# Mutating a minibinder against a Blautia helix-turn-helix protein

The target was a helix-turn-helix protein from Blautia, possibly a single domain of a larger chain. Its binding site combined a largely nonpolar helical surface with neighbouring loops, and the binder was a 63-residue miniprotein of three helices.

Target sequence: MGNEQIKTEFNETEREHLIGCLVDELPVLRTKLSVSQTEIADMIGVSRQTYSSIETRKRKMTWSIYLSLILVFDCNSKTHDYIRGRGLFPEEIIISTEVTPLNLNNSFAKLENRIIRFDEMAIQKIEAFFLSEYVRCNKSEK

Starting binder sequence: SKDRTLRKIVRRIFKRMKKIFVENGEFDLARILLHIYNDKSLSPREKLNLMFIAFQIFKERQQ

Backbone model:
Amino acid sequence: MGNEQIKTEFNETEREHLIGCLVDELPVLRTKLSVSQTEIADMIGVSRQTYSSIETRKRKMTWSIYLSLILVFDCNSKTHDYIRGRGLFPEEIIISTEVTPLNLNNSFAKLENRIIRFDEMAIQKIEAFFLSEYVRCNKSEK
Amino acid sequence: SKDRTLRKIVRRIFKRMKKIFVENGEFDLARILLHIYNDKSLSPREKLNLMFIAFQIFKERQQ
């Protein structure tokens, strides 16, 4: 009999299962992206040595690194369908009853209304940083 | 403390990024962002790093 409570996070057993499945597929996925170990390490912000140790199971993948790789693979057309079709993607992220654009918008609106207003100038500076990176990446620098 | 300040920064960046993602039809990215934000096993710094990766992906998709 399973626990009837709705979980908002993955437990350690769920995380270890997802991590293990992803590690088994890393060489195939990296080949599908046509990237080196150095390149994928750079994408997720780790050293090549750290990435190589994870890929060869000499070092355990952390949940943060798992999520980083899932972002990279799911958001690339060469690997998107592969990870979704092989159960490598964490299904709980997409199974929510708030899947429609309207339901998702309402969920974010409720969360936004609960955000306590603090130093708005600091937030605007951080937002400007993220948006300036957006402009730089979407336009050739002149 | 730095950790408390970092949590405030995470919250503000999350608010802005989710608005941007939803307004531009990136609903899967928005759901991943929501999971990252609510995941108590992630430190504030880990959340910021993941959110940065998600934002870079968003930018690439808007090309």

Binder helices 2 and 3 initially lay against target L67, L71, C75 and I93, while helices 1 and 3 met target F130. All structures were predicted, and every statement about binding rests on computed assessments of them, not on measurements. Each step mutated the template, meaning the best design up to that point, and was compared with it.

## Step 1: K8→R/K59→E

Neither K8 in binder helix 1 nor K59 in helix 3 had a stable contact with the target. The double mutant was predicted to bind more weakly and was dropped. Both new residues also lacked partners, although the binder moved and its R31 reached target T97. The contacts did not explain the loss.

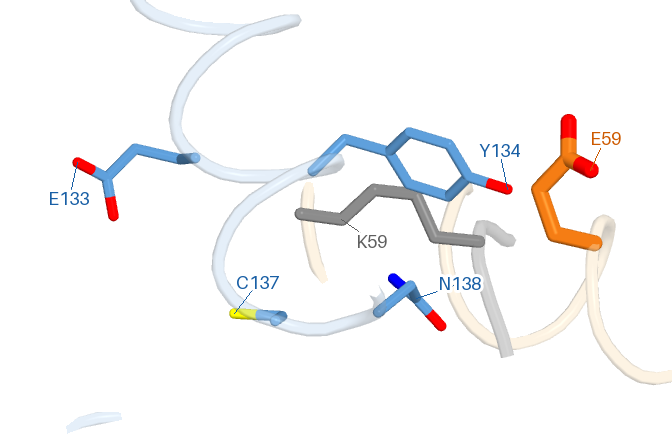
K59→E near target E133, Y134, C137 and N138, with the old side chain in gray, the new one in orange and target residues in blue. Only one of the repeated predictions is pictured each time, with dashes for its possible hydrogen bonds; the description keeps to bonds found in a majority of the models.

## Step 2: F27→Y/K59→E

F27 in binder helix 2 rested on target P101, while K59 had no regular partner. The modelled interface deteriorated, and the template was kept. In the altered pose, Y27 only grazed target V99 and E59 remained unengaged. Lost ring packing on proline may have mattered, but K59→E, shared with step 1, could also have contributed.

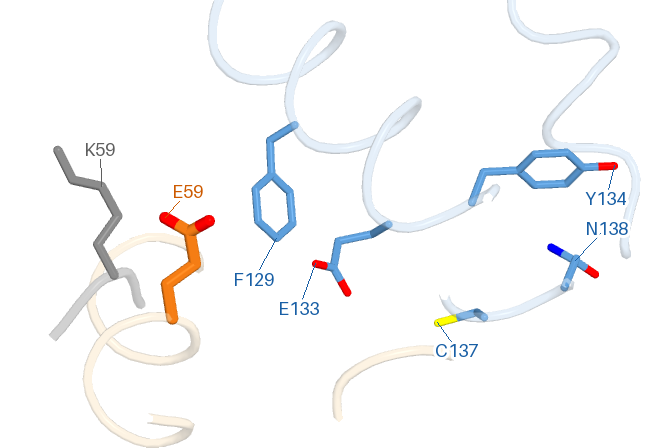
K59→E with target F129, E133, Y134, C137 and N138.

## Step 3: F55→M

F55 in binder helix 3 packed against target F130. Methionine there was predicted to destabilize the complex and was rejected. M55 found no lasting contact, and the binder shifted, separating its D39 and K40 from target E9. A flexible side chain probably supported the pose less well than a broad, rigid ring.

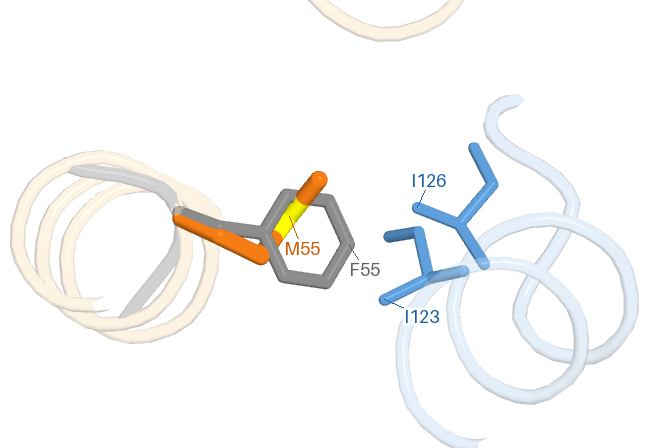
F55→M with target I123 and I126, the old binder superimposed on the new pose.

## Step 4: V22→Y/I32→L

V22 in binder helix 1 touched target L104, and I32 in helix 2 lay on target L71 and I93. Together the mutations were expected to reduce affinity, so neither was retained. L32 kept both partners, but Y22 had none, and the repositioned binder lost the contact between its F55 and target F130. Tyrosine may have been too bulky for the valine site, though its effect was not isolated.

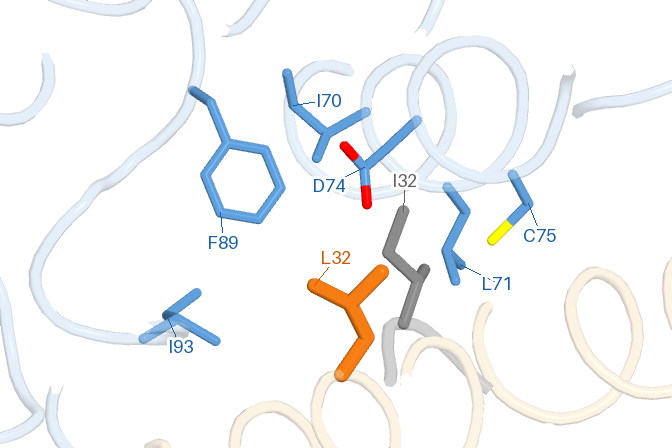
I32→L among target L71, D74, C75, F89 and I93.

## Step 5: F14→W/R31→K

F14 in binder helix 1 brushed target F108, and R31 in helix 2 packed on target I94. Predicted binding was essentially unchanged, and the template stood. The pose moved: W14 had no consistent partner, K31 lay on target T97 and V99, and binder I32 left target I93. Lysine, long and positive like arginine, seemed able to lie along this loop too.

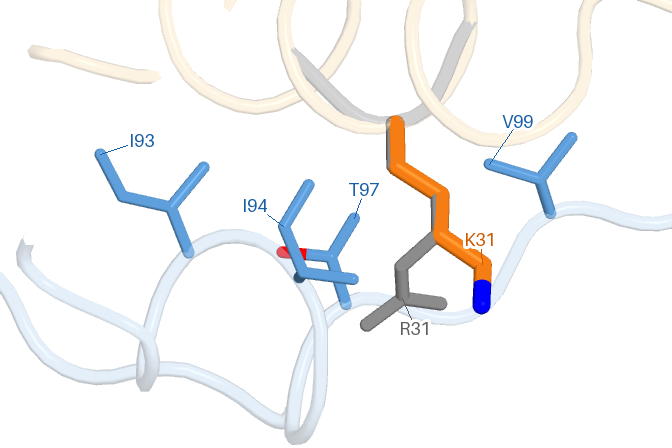
R31→K with target I93, I94, T97 and V99, the old binder overlaid on the new pose.

## Step 6: F52→K

F52 in binder helix 3 sat against target F130. With lysine in its place, the binder was predicted to bind more tightly, and this design became the template. K52 made no persistent contact, and binder I32 lost target I93 as the pose changed, so the contacts offered no direct explanation. Removing the ring may have let the helices settle differently around target F130.

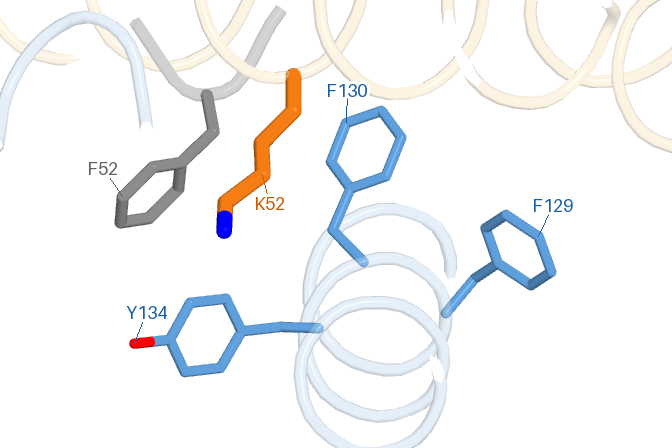
F52→K beside target F129, F130 and Y134.

## Step 7: H35→V

H35 in binder helix 2 packed on target F10 and I93. The modelled interface deteriorated sharply with valine, which was discarded. V35 kept target I93 but no longer reached F10, and a new contact between binder L34 and target I6 did not compensate. The position appeared to need a side chain large enough to bridge two target loops.

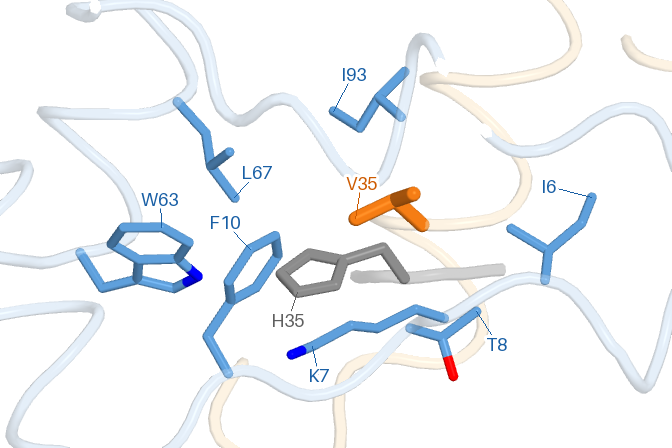
H35→V with target I6, T8, F10, W63, L67 and I93.

## Step 8: R31→Y/L48→G

In the template, binder R31 ran along target I94, T97 and V99 and hydrogen-bonded to the V99 backbone. L48 in helix 3 was in marginal contact with target F130. The variant was predicted to bind far more weakly and was set aside. After a change of pose, Y31 merely skimmed target I93 and T100, while G48 stayed at the edge of F130. Tyrosine may have followed the loop less well than arginine or lysine, and glycine may have loosened helix 3, but the two effects could not be separated.

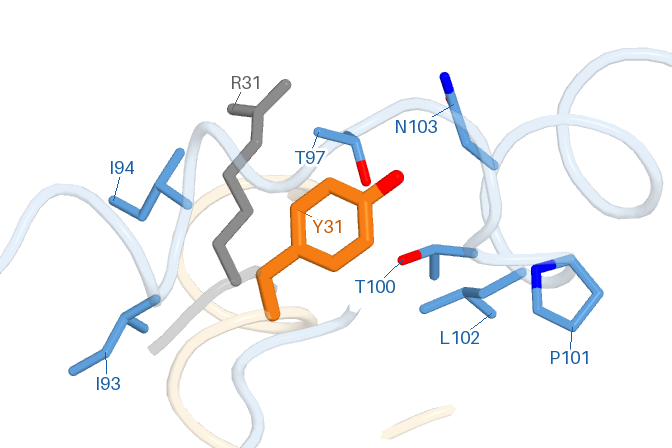
R31→Y alongside target I93, I94, T97 and T100.

## Step 9: D28→V/I53→P

D28 in binder helix 2 formed a salt bridge with target R84, and I53 in helix 3 packed on target I44, S68 and L71. The pair was predicted to destabilize the complex and was not carried forward. V28 made only glancing contact with target F89 and I94, and P53 lay on target M43, I44 and V72. Helix 1 gained contacts with target E133, but the binder's loop lost its hold on target E9, W63 and S64. Both the missing salt bridge and proline's tendency to break helices were plausible causes.

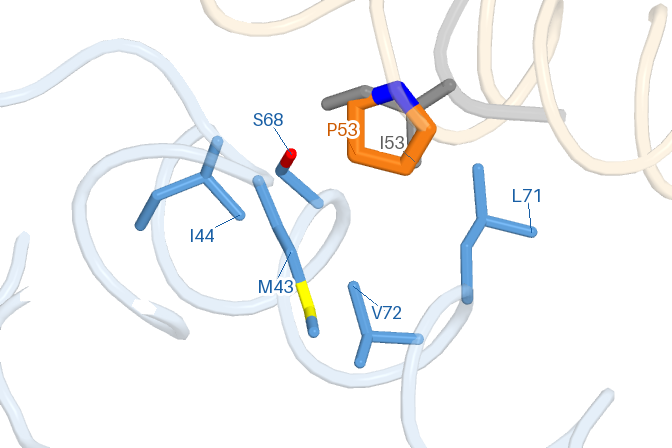
I53→P with target M43, I44, S68, L71 and V72.

## Step 10: D28→S

Here binder D28, the salt-bridge partner of target R84, was replaced alone. Serine was expected to reduce affinity severely, and the template remained. S28 engaged nothing reliably. As the binder shifted, its R31 lost target V99 and its K40 lost target E9, although its V22 gained target F108. Serine apparently removed an anchor for helix 2 without supplying another.

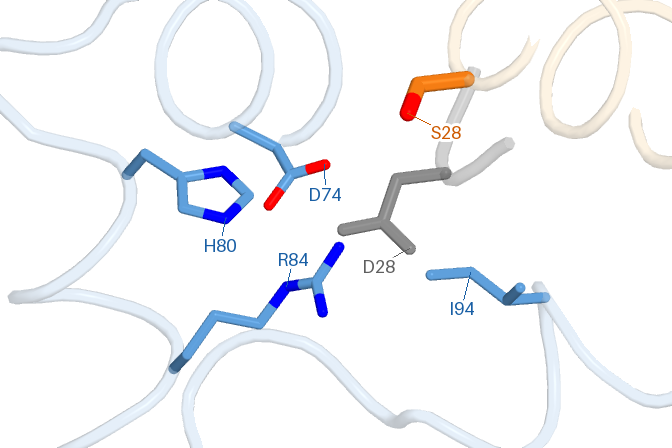
D28→S near target D74, H80, R84 and I94.

## Step 11: L34→E/H35→Y

In binder helix 2, L34 touched target T97 and H35 lay between target F10 and I93. The modelled interface improved, and both mutations entered the template. In the new pose, Y35 packed on target K7, T8, F10, L67 and I93 and hydrogen-bonded to W63. E34 met target I6, and binder I32 gained target F89, while binder K40 left target E9. A larger ring with a polar tip plausibly suited this mixed pocket, consistent with the valine result, but a contribution from E34 could not be excluded.

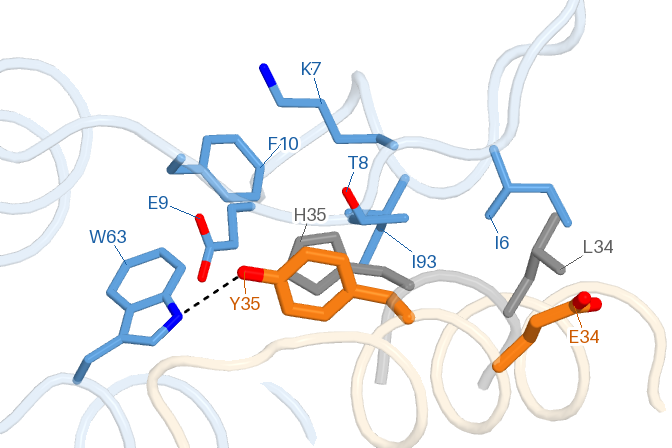
L34→E/H35→Y with target I6, K7, T8, F10, W63 and I93.

## Step 12: F55→Y

By this stage, binder F55 rested on target I123, I126 and E127. Tyrosine left predicted affinity about level and was not adopted. Y55 preserved that packing and added a hydrogen bond to the target I123 backbone, while binder I32 lost target F89 and binder A54 lost target L71. Together with the methionine result, this suggested that the ring mattered more than the hydroxyl.

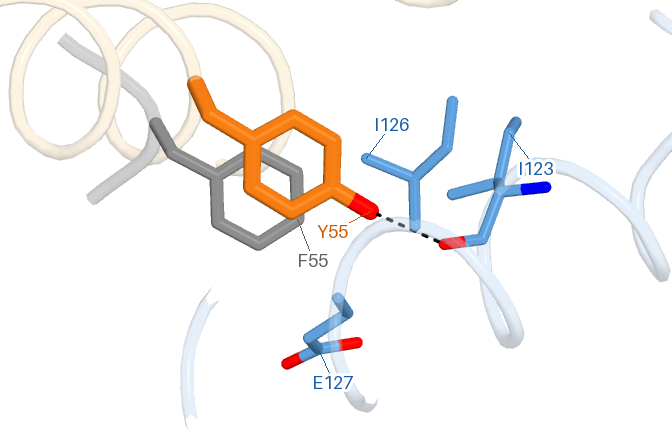
F55→Y against target I123, I126 and E127.

## Step 13: D28→Y/Q56→A

Binder D28 still paired with target R84, whereas Q56 in helix 3 had no stable partner. This combination was expected to enhance affinity and became the template. Y28 hydrogen-bonded to target D74 and packed on C75 and I94, while A56 stayed free. Binder L50 gained target S64, and contacts with target K7, T8 and F89 from other positions lapsed. Unlike serine or valine, tyrosine probably replaced the salt bridge with a substantial anchor of its own, although it was never tested without A56.

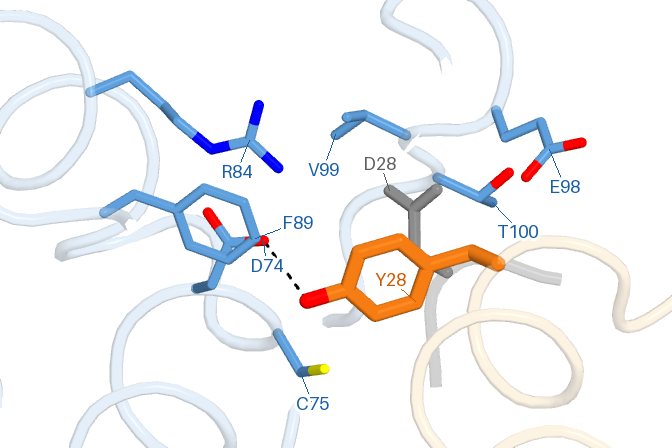
D28→Y with target D74, C75, R84 and F89.

## Step 14: N24→D/L50→I

N24 in binder helix 1 lay on target F118, and L50 in helix 3 covered target S64, L67 and S68. The modelled interface neither improved nor deteriorated appreciably, so the template was retained. D24 lost its partner, and I50 kept only target S64 and L67. Helix 1 shifted and exchanged contacts, including the gain of a salt bridge from binder R16 to target E133. Gains and losses may have cancelled.

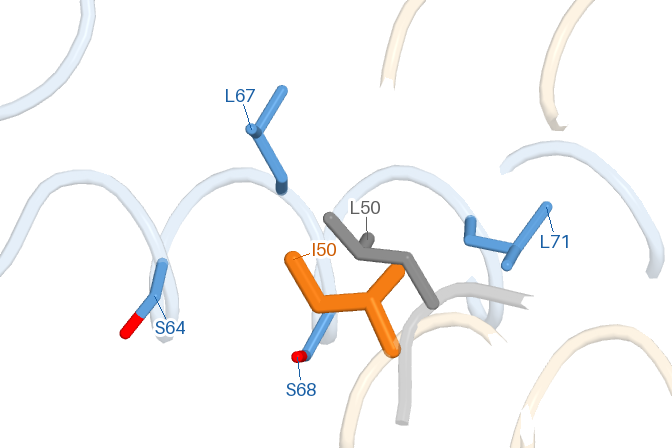
L50→I against target S64, L67, S68 and L71.

## Step 15: T5→R/R45→E

T5 in binder helix 1 had no regular contact, while R45 in helix 3 hydrogen-bonded to target N138 and formed a salt bridge with E141. The complex was predicted to be about as stable as before, and neither mutation was kept. R5 just reached target R136, and E45 was unengaged. Binder M17 gained target F130, while binder F55 lost target I123. The salt bridge, near the target's C-terminus, appeared dispensable in this combination.

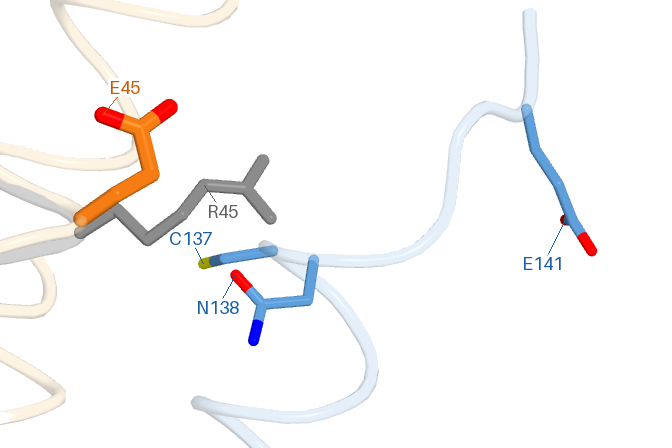
R45→E near target C137, N138 and E141.

## Step 16: K2→H/Y28→K

K2 in binder helix 1 formed a salt bridge with target E141, and binder Y28 engaged target D74, C75 and I94. Weaker binding was predicted for this variant, and the template was left as it was. The pose changed, placing H2 on target F118 and leaving K28 only lightly against target I94. Binder L48 and F55 lost target F130 and I123, respectively. Lysine formed no bridge with target D74, so losing the anchor at position 28 was a likely cause, though K2→H may have shared in it.

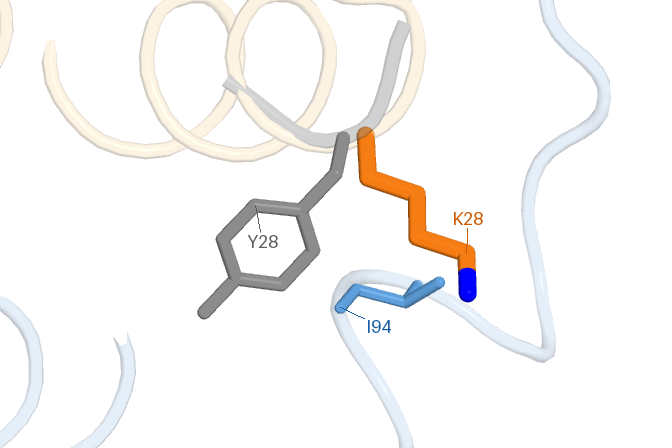
Y28→K with target I94, the old binder superimposed on the new pose.

## The best design

The design from step 13 was the best overall, carrying D28→Y/L34→E/H35→Y/F52→K/Q56→A. It was predicted to bind far more tightly than the starting binder, and its interface was modelled with confidence.

Final binder sequence: SKDRTLRKIVRRIFKRMKKIFVENGEFYLARILEYIYNDKSLSPREKLNLMKIAFAIFKERQQ

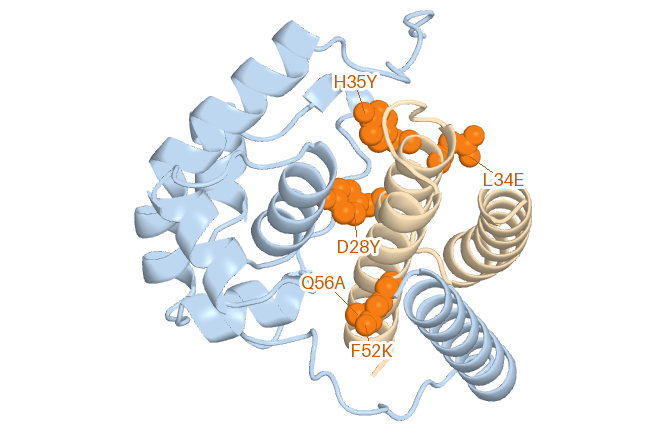
The final complex, with the target in pale blue, the binder in pale orange and side chains that differ from the start as orange spheres.

## What the target favored

The predictions favored two anchors on binder helix 2. Position 35 called for a large ring with a polar group, best met by tyrosine packing on target F10, L67 and I93 and hydrogen-bonding to W63. Position 28 needed a definite polar partner, either aspartate with target R84 or, in the best design, tyrosine with target D74. Between them, a long, positive side chain at position 31 suited the loop around target I94.

Binder I32, L50, I53 and I57 supplied nonpolar packing along target L67, L71 and C75, and an aromatic ring at position 55 was favored against target I123 and I126. Target F130 was finally covered by binder I13, L48, M51 and K52, with lysine preferred to phenylalanine at position 52. Binder K59 ended in a salt bridge with target E127.

The clearest mutations to avoid, each tested alone, were serine at position 28, valine at 35 and methionine at 55. The predictions also disfavored glycine or proline within helix 3, tyrosine at 31, lysine at 28 and glutamate at 59, but that evidence came only from paired mutations.